Engineer: The target is an acyl-CoA thioester hydrolase from Xanthomonadales.

Target sequence: MSAIDEGIGAVALPLLARVPMAVRWGDLDAFNHVNNAAFLVYAQEARLAWLAGVEGAWFDETMMPVVAAAQVNYRRQLAWPARIAVELATKRMGNSSVTIAHRIVDEHDATVVYADGEVVMVWIDPASGRSVPLPPAIRAACQSSLESGATTSK

Starting minibinder: SNYMKISDKDFKDIMVGFNAQKKMLKELIEMYKRAKAAGDEKLAEKLLKMVEMSRKNIKNYFRDNFGNYMSDEEVEELYKELMQ

Folding the sequences together gives this model.
Amino acid sequence: MSAIDEGIGAVALPLLARVPMAVRWGDLDAFNHVNNAAFLVYAQEARLAWLAGVEGAWFDETMMPVVAAAQVNYRRQLAWPARIAVELATKRMGNSSVTIAHRIVDEHDATVVYADGEVVMVWIDPASGRSVPLPPAIRAACQSSLESGATTSK
Amino acid sequence: SNYMKISDKDFKDIMVGFNAQKKMLKELIEMYKRAKAAGDEKLAEKLLKMVEMSRKNIKNYFRDNFGNYMSDEEVEELYKELMQ
Repeated sequence: MSAIDEGIGAVALPLLARVPMAVRWGDLDAFNHVNNAAFLVYAQEARLAWLAGVEGAWFDETMMPVVAAAQVNYRRQLAWPARIAVELATKRMGNSSVTIAHRIVDEHDATVVYADGEVVMVWIDPASGRSVPLPPAIRAACQSSLESGATTSK
Repeated sequence: SNYMKISDKDFKDIMVGFNAQKKMLKELIEMYKRAKAAGDEKLAEKLLKMVEMSRKNIKNYFRDNFGNYMSDEEVEELYKELMQ
């Protein structure tokens, strides 16, 4: 693998969140390697931890998030025990959706990347399943991350 | 009373929405358990509220989408079976 695979360039995006966690024994296959499915779970846990910290209304009987798409690239095998960090960044916002990029790295050395990818979250009306606009609290939280990494213009 | 027949397509569509919300609920419950085990009571409290809201949303979704196809008792029984 070439050095230009450093194109996992989440380094250039301001972080939405950084969520440290430990690899759990139950995440392993028979060869002491984290199952590929567990990487999706780590990314999901980080998103939920971040969401739980968002102030304001964003989850009620009229609006809730669902995952519309998820993609993970597996870069390096991960074994137990280990401590990792999941780094989240806002990649894109639409009217009803947000694309959140993630990197799963060694807690103490972010140049060691185990996996990376992105998730598209959509807000829906849970009664109908139809999309609704992003809650203002979510838009504000995600916009702040985007603006931290961008030059503001008129 | 006279209940509508559910098409295979409508049933599958309902189950896609149900399974998406059930998956969110399961993850919220697991995150709640981790927060409790770590002694993070502030996070645990927020997660518990989301678990409670998710349970309410799923139950209402299920009743709203199956209520025209079966009795209230049959809806409740199917719900309990699928939420195991």

Analyst: All structures and binding outcomes here are computed predictions, with no measurements behind them.

Engineer: What does Glu27→Asp/Leu28→Tyr do in the binder's first helix?

Analyst: It gives a predicted loss. Glu27 originally rests against target Gln44 and Leu48, and Leu28 against target Phe59. The variant has no reliable pose, so shorter reach at 27 and crowding at 28 are only possible explanations.

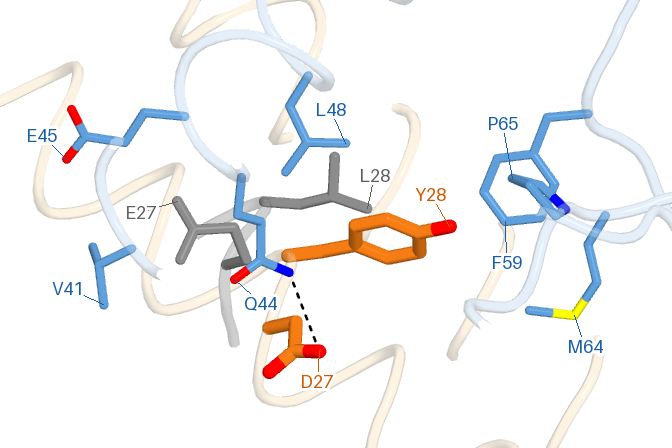
Glu27→Asp/Leu28→Tyr near target Gln44, Leu48 and Phe59, with old side chains gray, new ones orange and target residues blue. Only one of the repeated predictions is pictured each time, with dashes for its possible hydrogen bonds; the text goes by what most predictions agree on, which may be fewer bonds.

Engineer: And Met31→Ser/Met53→Gln, in the first and second helices?

Analyst: A large predicted gain makes this the best design so far. Position 31 keeps target Leu48 but leaves Glu45 and Ala49, while 53 keeps target Phe59 but leaves Asp60 and Glu61. The binder shifts, losing backbone hydrogen bonds but adding contacts with target Met64, Ala49 and Leu51. Removing greasy side chains from beside acidic residues may let it settle better.

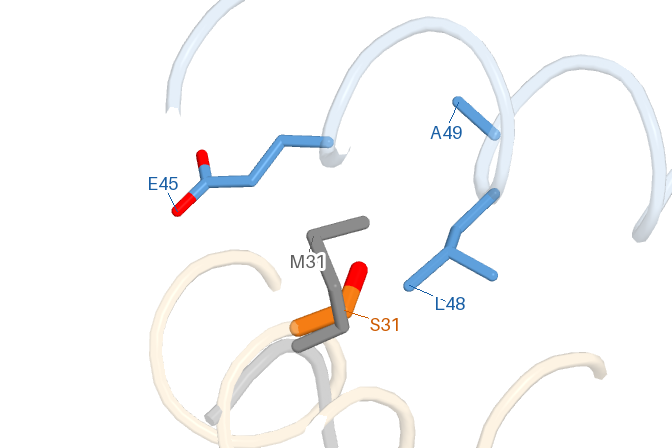
Met31→Ser beside target Glu45, Leu48 and Ala49.

Engineer: Building on that, what about Asp13→Pro/Ala20→Lys/Leu43→Pro?

Analyst: That is predicted to be strongly deleterious. Beforehand, Asp13 grazes target Ala127, Ala20 meets target Met64, and Leu43 meets target Ala49. The variant cannot be placed confidently, plausibly because proline disrupts both helices.

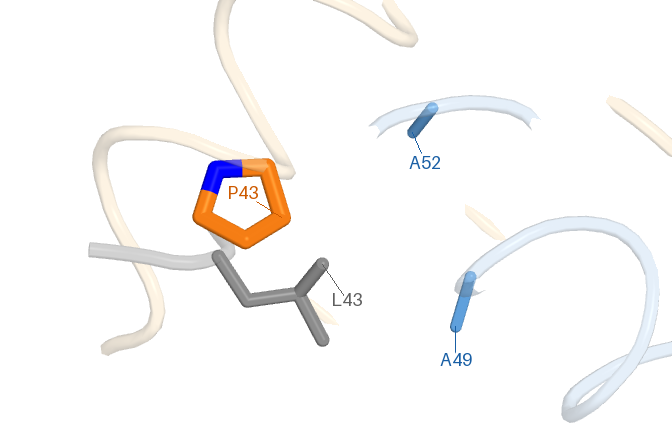
Leu43→Pro near target Ala49 and Ala52.

Engineer: How does Met24→Ile/Gln53→Met fare?

Analyst: The predicted loss is large. Met24, in the first helix, reaches target Trp58, Phe59, Met64 and Pro65, whereas isoleucine touches only Met64 and Val66. Its shorter, branched chain may fill this hydrophobic patch poorly. Methionine at 53 also returns to the target's acidic Asp60.

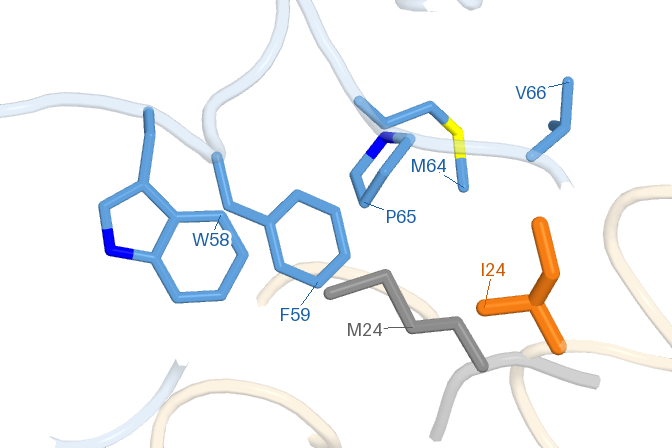
Met24→Ile among target Trp58, Phe59, Met64, Pro65 and Val66.

Engineer: What about Leu28→Thr/Asn57→Arg?

Analyst: It is predicted to be deleterious. Position 28 only brushes target Leu48 either way. In the second helix, 57 moves from target Asp60 and Glu61 to Trp58 and Phe59. The binder shifts, and its Gln21 and Met24 lose target Met64, which may be the cost.

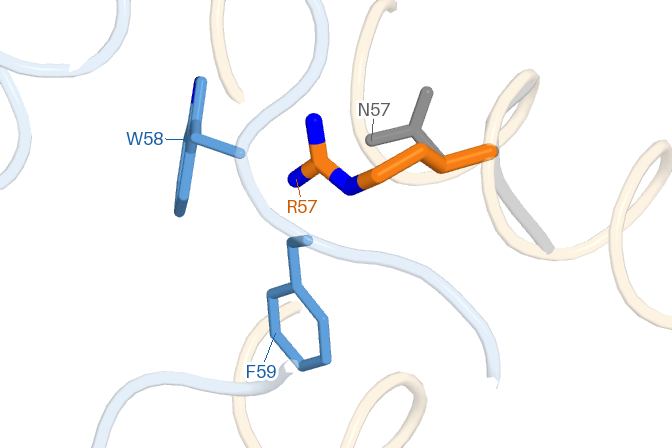
Asn57→Arg near target Trp58 and Phe59, with the binders superimposed.

Engineer: And Ala20→Asp/Glu27→Tyr/Lys46→Leu?

Analyst: A large predicted loss follows. The original residues touch target Met64, Gln44 and Ala52, respectively, and no dependable pose emerges for their replacements. A charge against Met64 could be costly, but that substitution is not isolated.

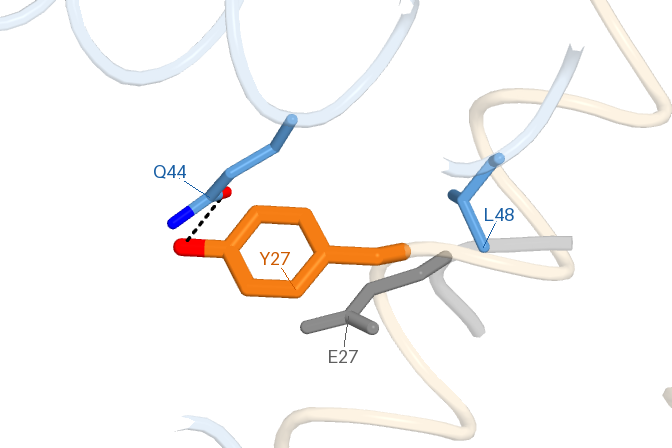
Glu27→Tyr beside target Gln44 and Leu48.

Engineer: What happens with Ala20→Asn/Ser54→Lys/Asn57→Ser?

Analyst: This is predicted to be highly deleterious, and its placement is uncertain. Asparagine may be too polar for target Met64, lysine may crowd target Phe59, which Ser54 only skims, and serine may fall short of target Asp60 and Glu61.

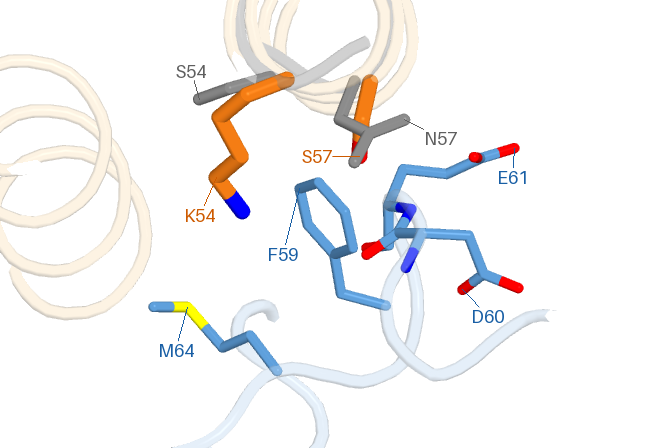
Ser54→Lys/Asn57→Ser overlaid on the earlier pose, near target Phe59, Asp60 and Glu61.

Engineer: How about Arg34→Lys/Leu43→Phe?

Analyst: The result is a predicted loss. Lysine keeps arginine's salt bridge to target Glu45 and its closeness to the target's positive Arg24. Phe43 extends from target Ala49 to Leu48 and Ala52, while binder Ser31 loses Leu48. These contacts do not clearly explain the result.

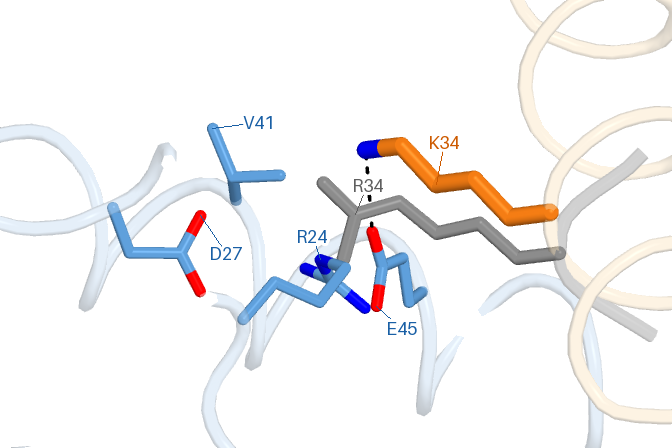
Arg34→Lys near target Arg24 and Glu45.

Engineer: And Ala20→Met/Ser31→Ile?

Analyst: That brings a large predicted loss. Both small first-helix residues lie against the target, at Met64 and Leu48, respectively. Larger ones may not fit, though there is no trustworthy pose to confirm it.

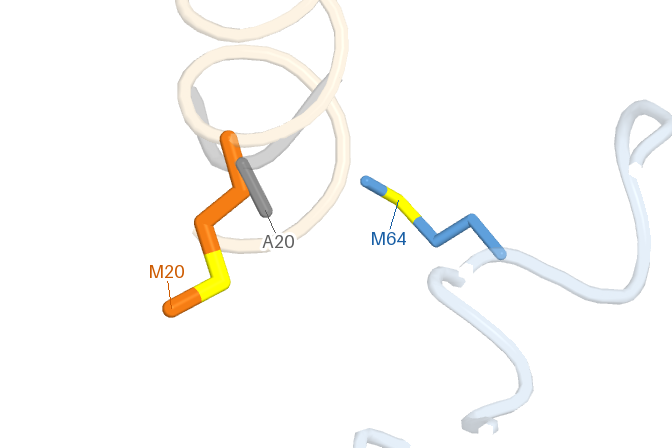
Ala20→Met overlaid on the earlier pose, beside target Met64.

Engineer: What does Met24→Phe/Arg34→His do?

Analyst: It is predicted to be beneficial and becomes the best design so far. Phe24 keeps target Trp58, Phe59, Met64 and Pro65 and adds Leu48, which binder Leu28 and Leu47 now also contact. His34 trades the salt bridge to target Glu45 for a hydrogen bond and removes the like-charge pairing with target Arg24. Fuller packing, reduced repulsion or both could contribute.

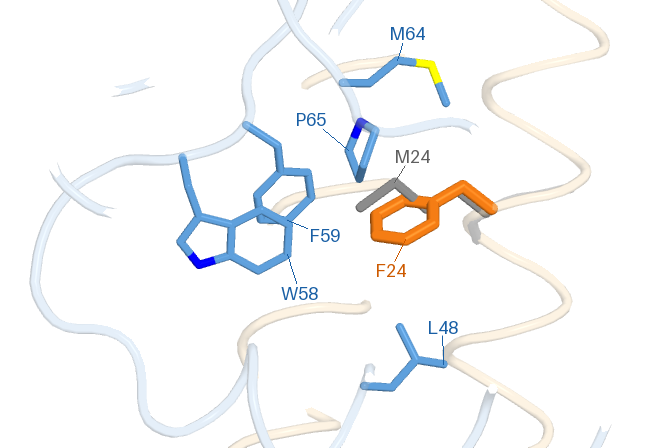
Met24→Phe among target Leu48, Trp58, Phe59, Met64 and Pro65.

Engineer: From there, what about Gln21→Met/Lys46→Arg/Phe62→Leu?

Analyst: This is a predicted gain, so all three carry forward. Met21 retains target Met64 and Pro126, nonpolar neighbors that may suit it better than glutamine. Arg46 stays on target Ala52, and position 62 has no consistent target contact either way. Binder Met50 also gains target Phe59. No single substitution can take the credit.

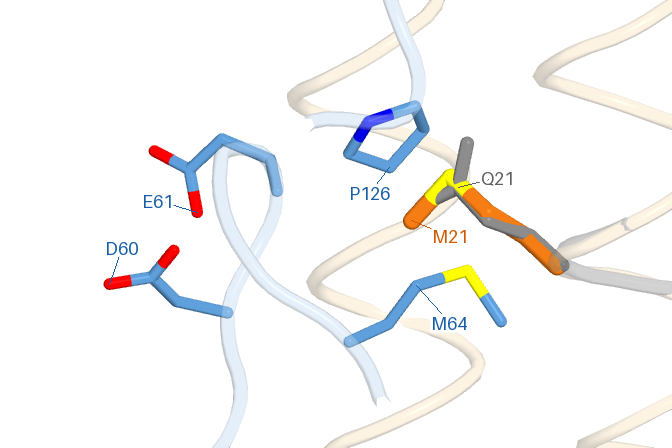
Gln21→Met near target Met64 and Pro126.

Engineer: How does Arg46→Glu/Gln53→Ile/Asp64→Tyr fare in the second helix?

Analyst: It is predicted to be strongly deleterious. Glu46 nearly loses target Ala52, and Ile53 adds target Asp60 to its Phe59 contact. Tyr64 removes a negative charge near target Glu61 and meets Ala127 and Ser128. However, binder Phe24 loses target Trp58 and binder Met50 loses target Leu51, which may outweigh that relief.

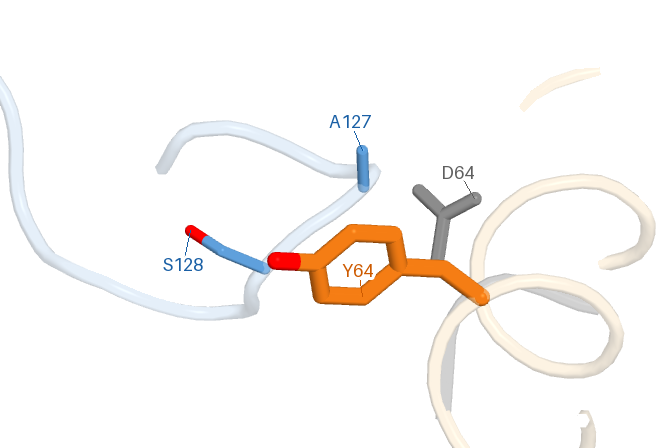
Asp64→Tyr near target Ala127 and Ser128, with the binders superimposed.

Engineer: And Phe24→Tyr/Arg46→Lys?

Analyst: That gives a predicted loss. Both positions keep their partners, but binder Ala20 loses target Met64 and binder Met50 loses target Phe59. Tyrosine's hydroxyl may sit poorly in the hydrophobic patch, although the lysine could also matter.

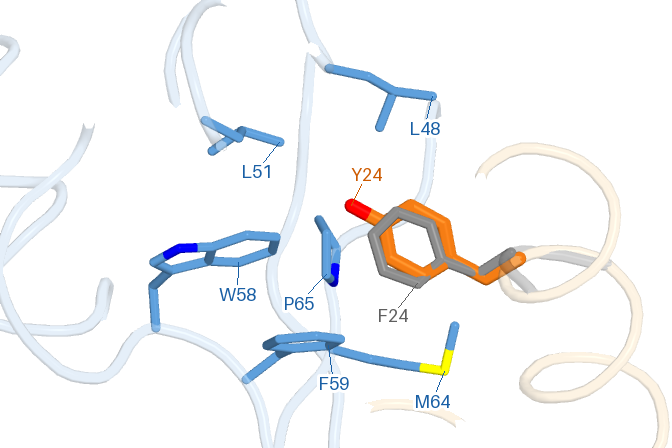
Phe24→Tyr among target Leu48, Trp58, Phe59 and Met64.

Engineer: What about Phe24→Ile/His34→Arg/Asn57→Asp?

Analyst: The variant is predicted to be deleterious and adopts a different pose. Ile24 loses target Met64 and Pro65, and Arg34 leaves target Arg24 and Glu45 for a salt bridge with Glu61. Asp57 loses target Asp60, perhaps through charge repulsion.

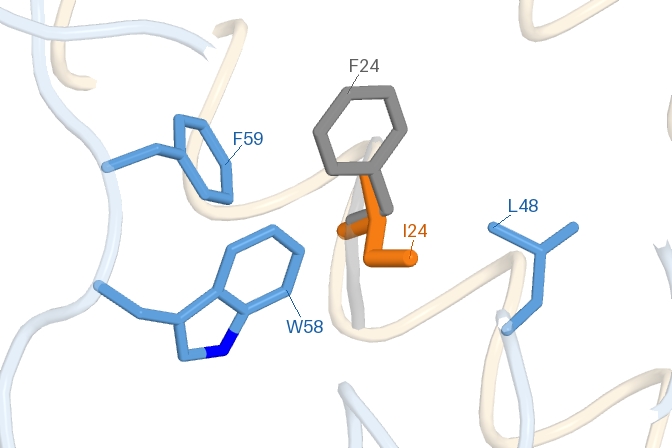
Phe24→Ile near target Leu48, Trp58 and Phe59, with the binders superimposed.

Engineer: What happens with Leu43→Gln/Tyr61→Asn?

Analyst: There is a large predicted loss. Gln43 still meets target Ala49, but Asn61 only grazes target Pro126 and Ala127, where the tyrosine rests. Both substitutions remove nonpolar surface from the second helix, which probably loosens the packing.

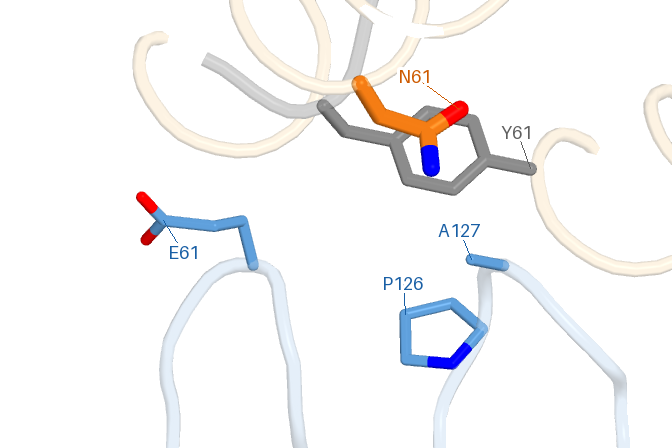
Tyr61→Asn near target Glu61, Pro126 and Ala127.

Engineer: And Gly17→Phe/Tyr61→Ala?

Analyst: It comes out as a predicted loss. Gly17, in the first helix, hardly reaches target Pro126, while phenylalanine lies along target Ala127, Ser128 and Gly129. Ala61 keeps just a light touch on Pro126, and binder Phe24 loses target Trp58. The new ring apparently does not compensate for the one removed.

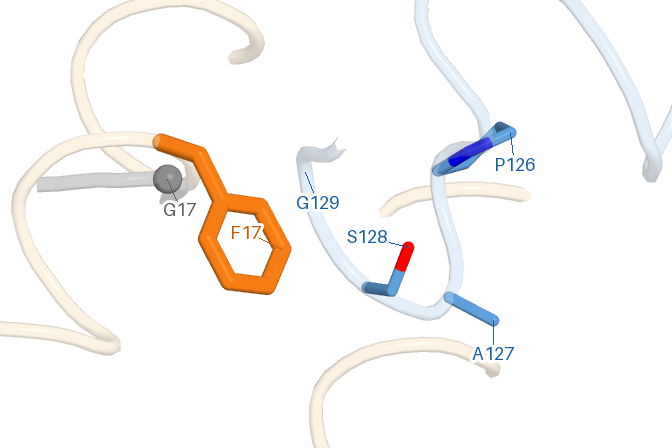
Gly17→Phe beside target Pro126 through Gly129, with the binders superimposed.

Engineer: Which design is best overall?

Analyst: The one carrying Gln21→Met/Met24→Phe/Met31→Ser/Arg34→His/Lys46→Arg/Met53→Gln/Phe62→Leu, a large predicted gain over the start with a confidently modelled interface.

Final sequence: SNYMKISDKDFKDIMVGFNAMKKFLKELIESYKHAKAAGDEKLAERLLKMVEQSRKNIKNYLRDNFGNYMSDEEVEELYKELMQ

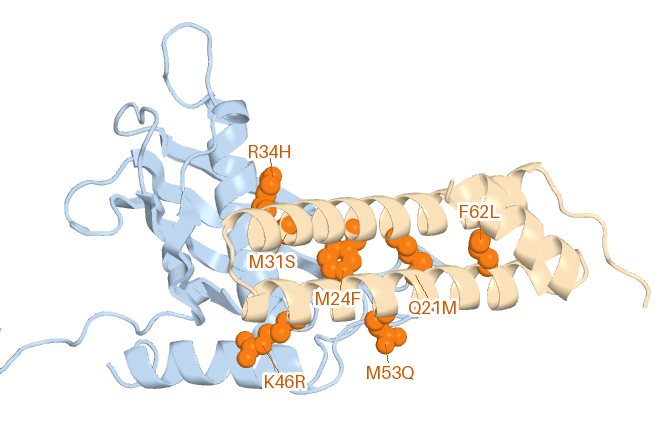
The final complex, with the target pale blue, the binder pale orange and substituted side chains as orange spheres.

Engineer: What does this target want from a binder?

Analyst: The predictions favor a hydrophobic center: binder Phe24 and Met50 against target Trp58 and Phe59, Met21 against target Met64 and Pro126, and leucines against target Leu48 and Ala49. Around it, they favor binder Tyr61 on target Pro126 and Ala127, small residues at 20 and 31, His34 beside target Arg24 and Glu45, and neutral polar residues at 53 and 57.

They disfavor helix prolines, larger residues at 20, isoleucine or tyrosine at 24, hydrophobic residues at 53, charges at 57 and losing the ring at 61. Because the substitutions always come in groups, each individual preference remains an inference.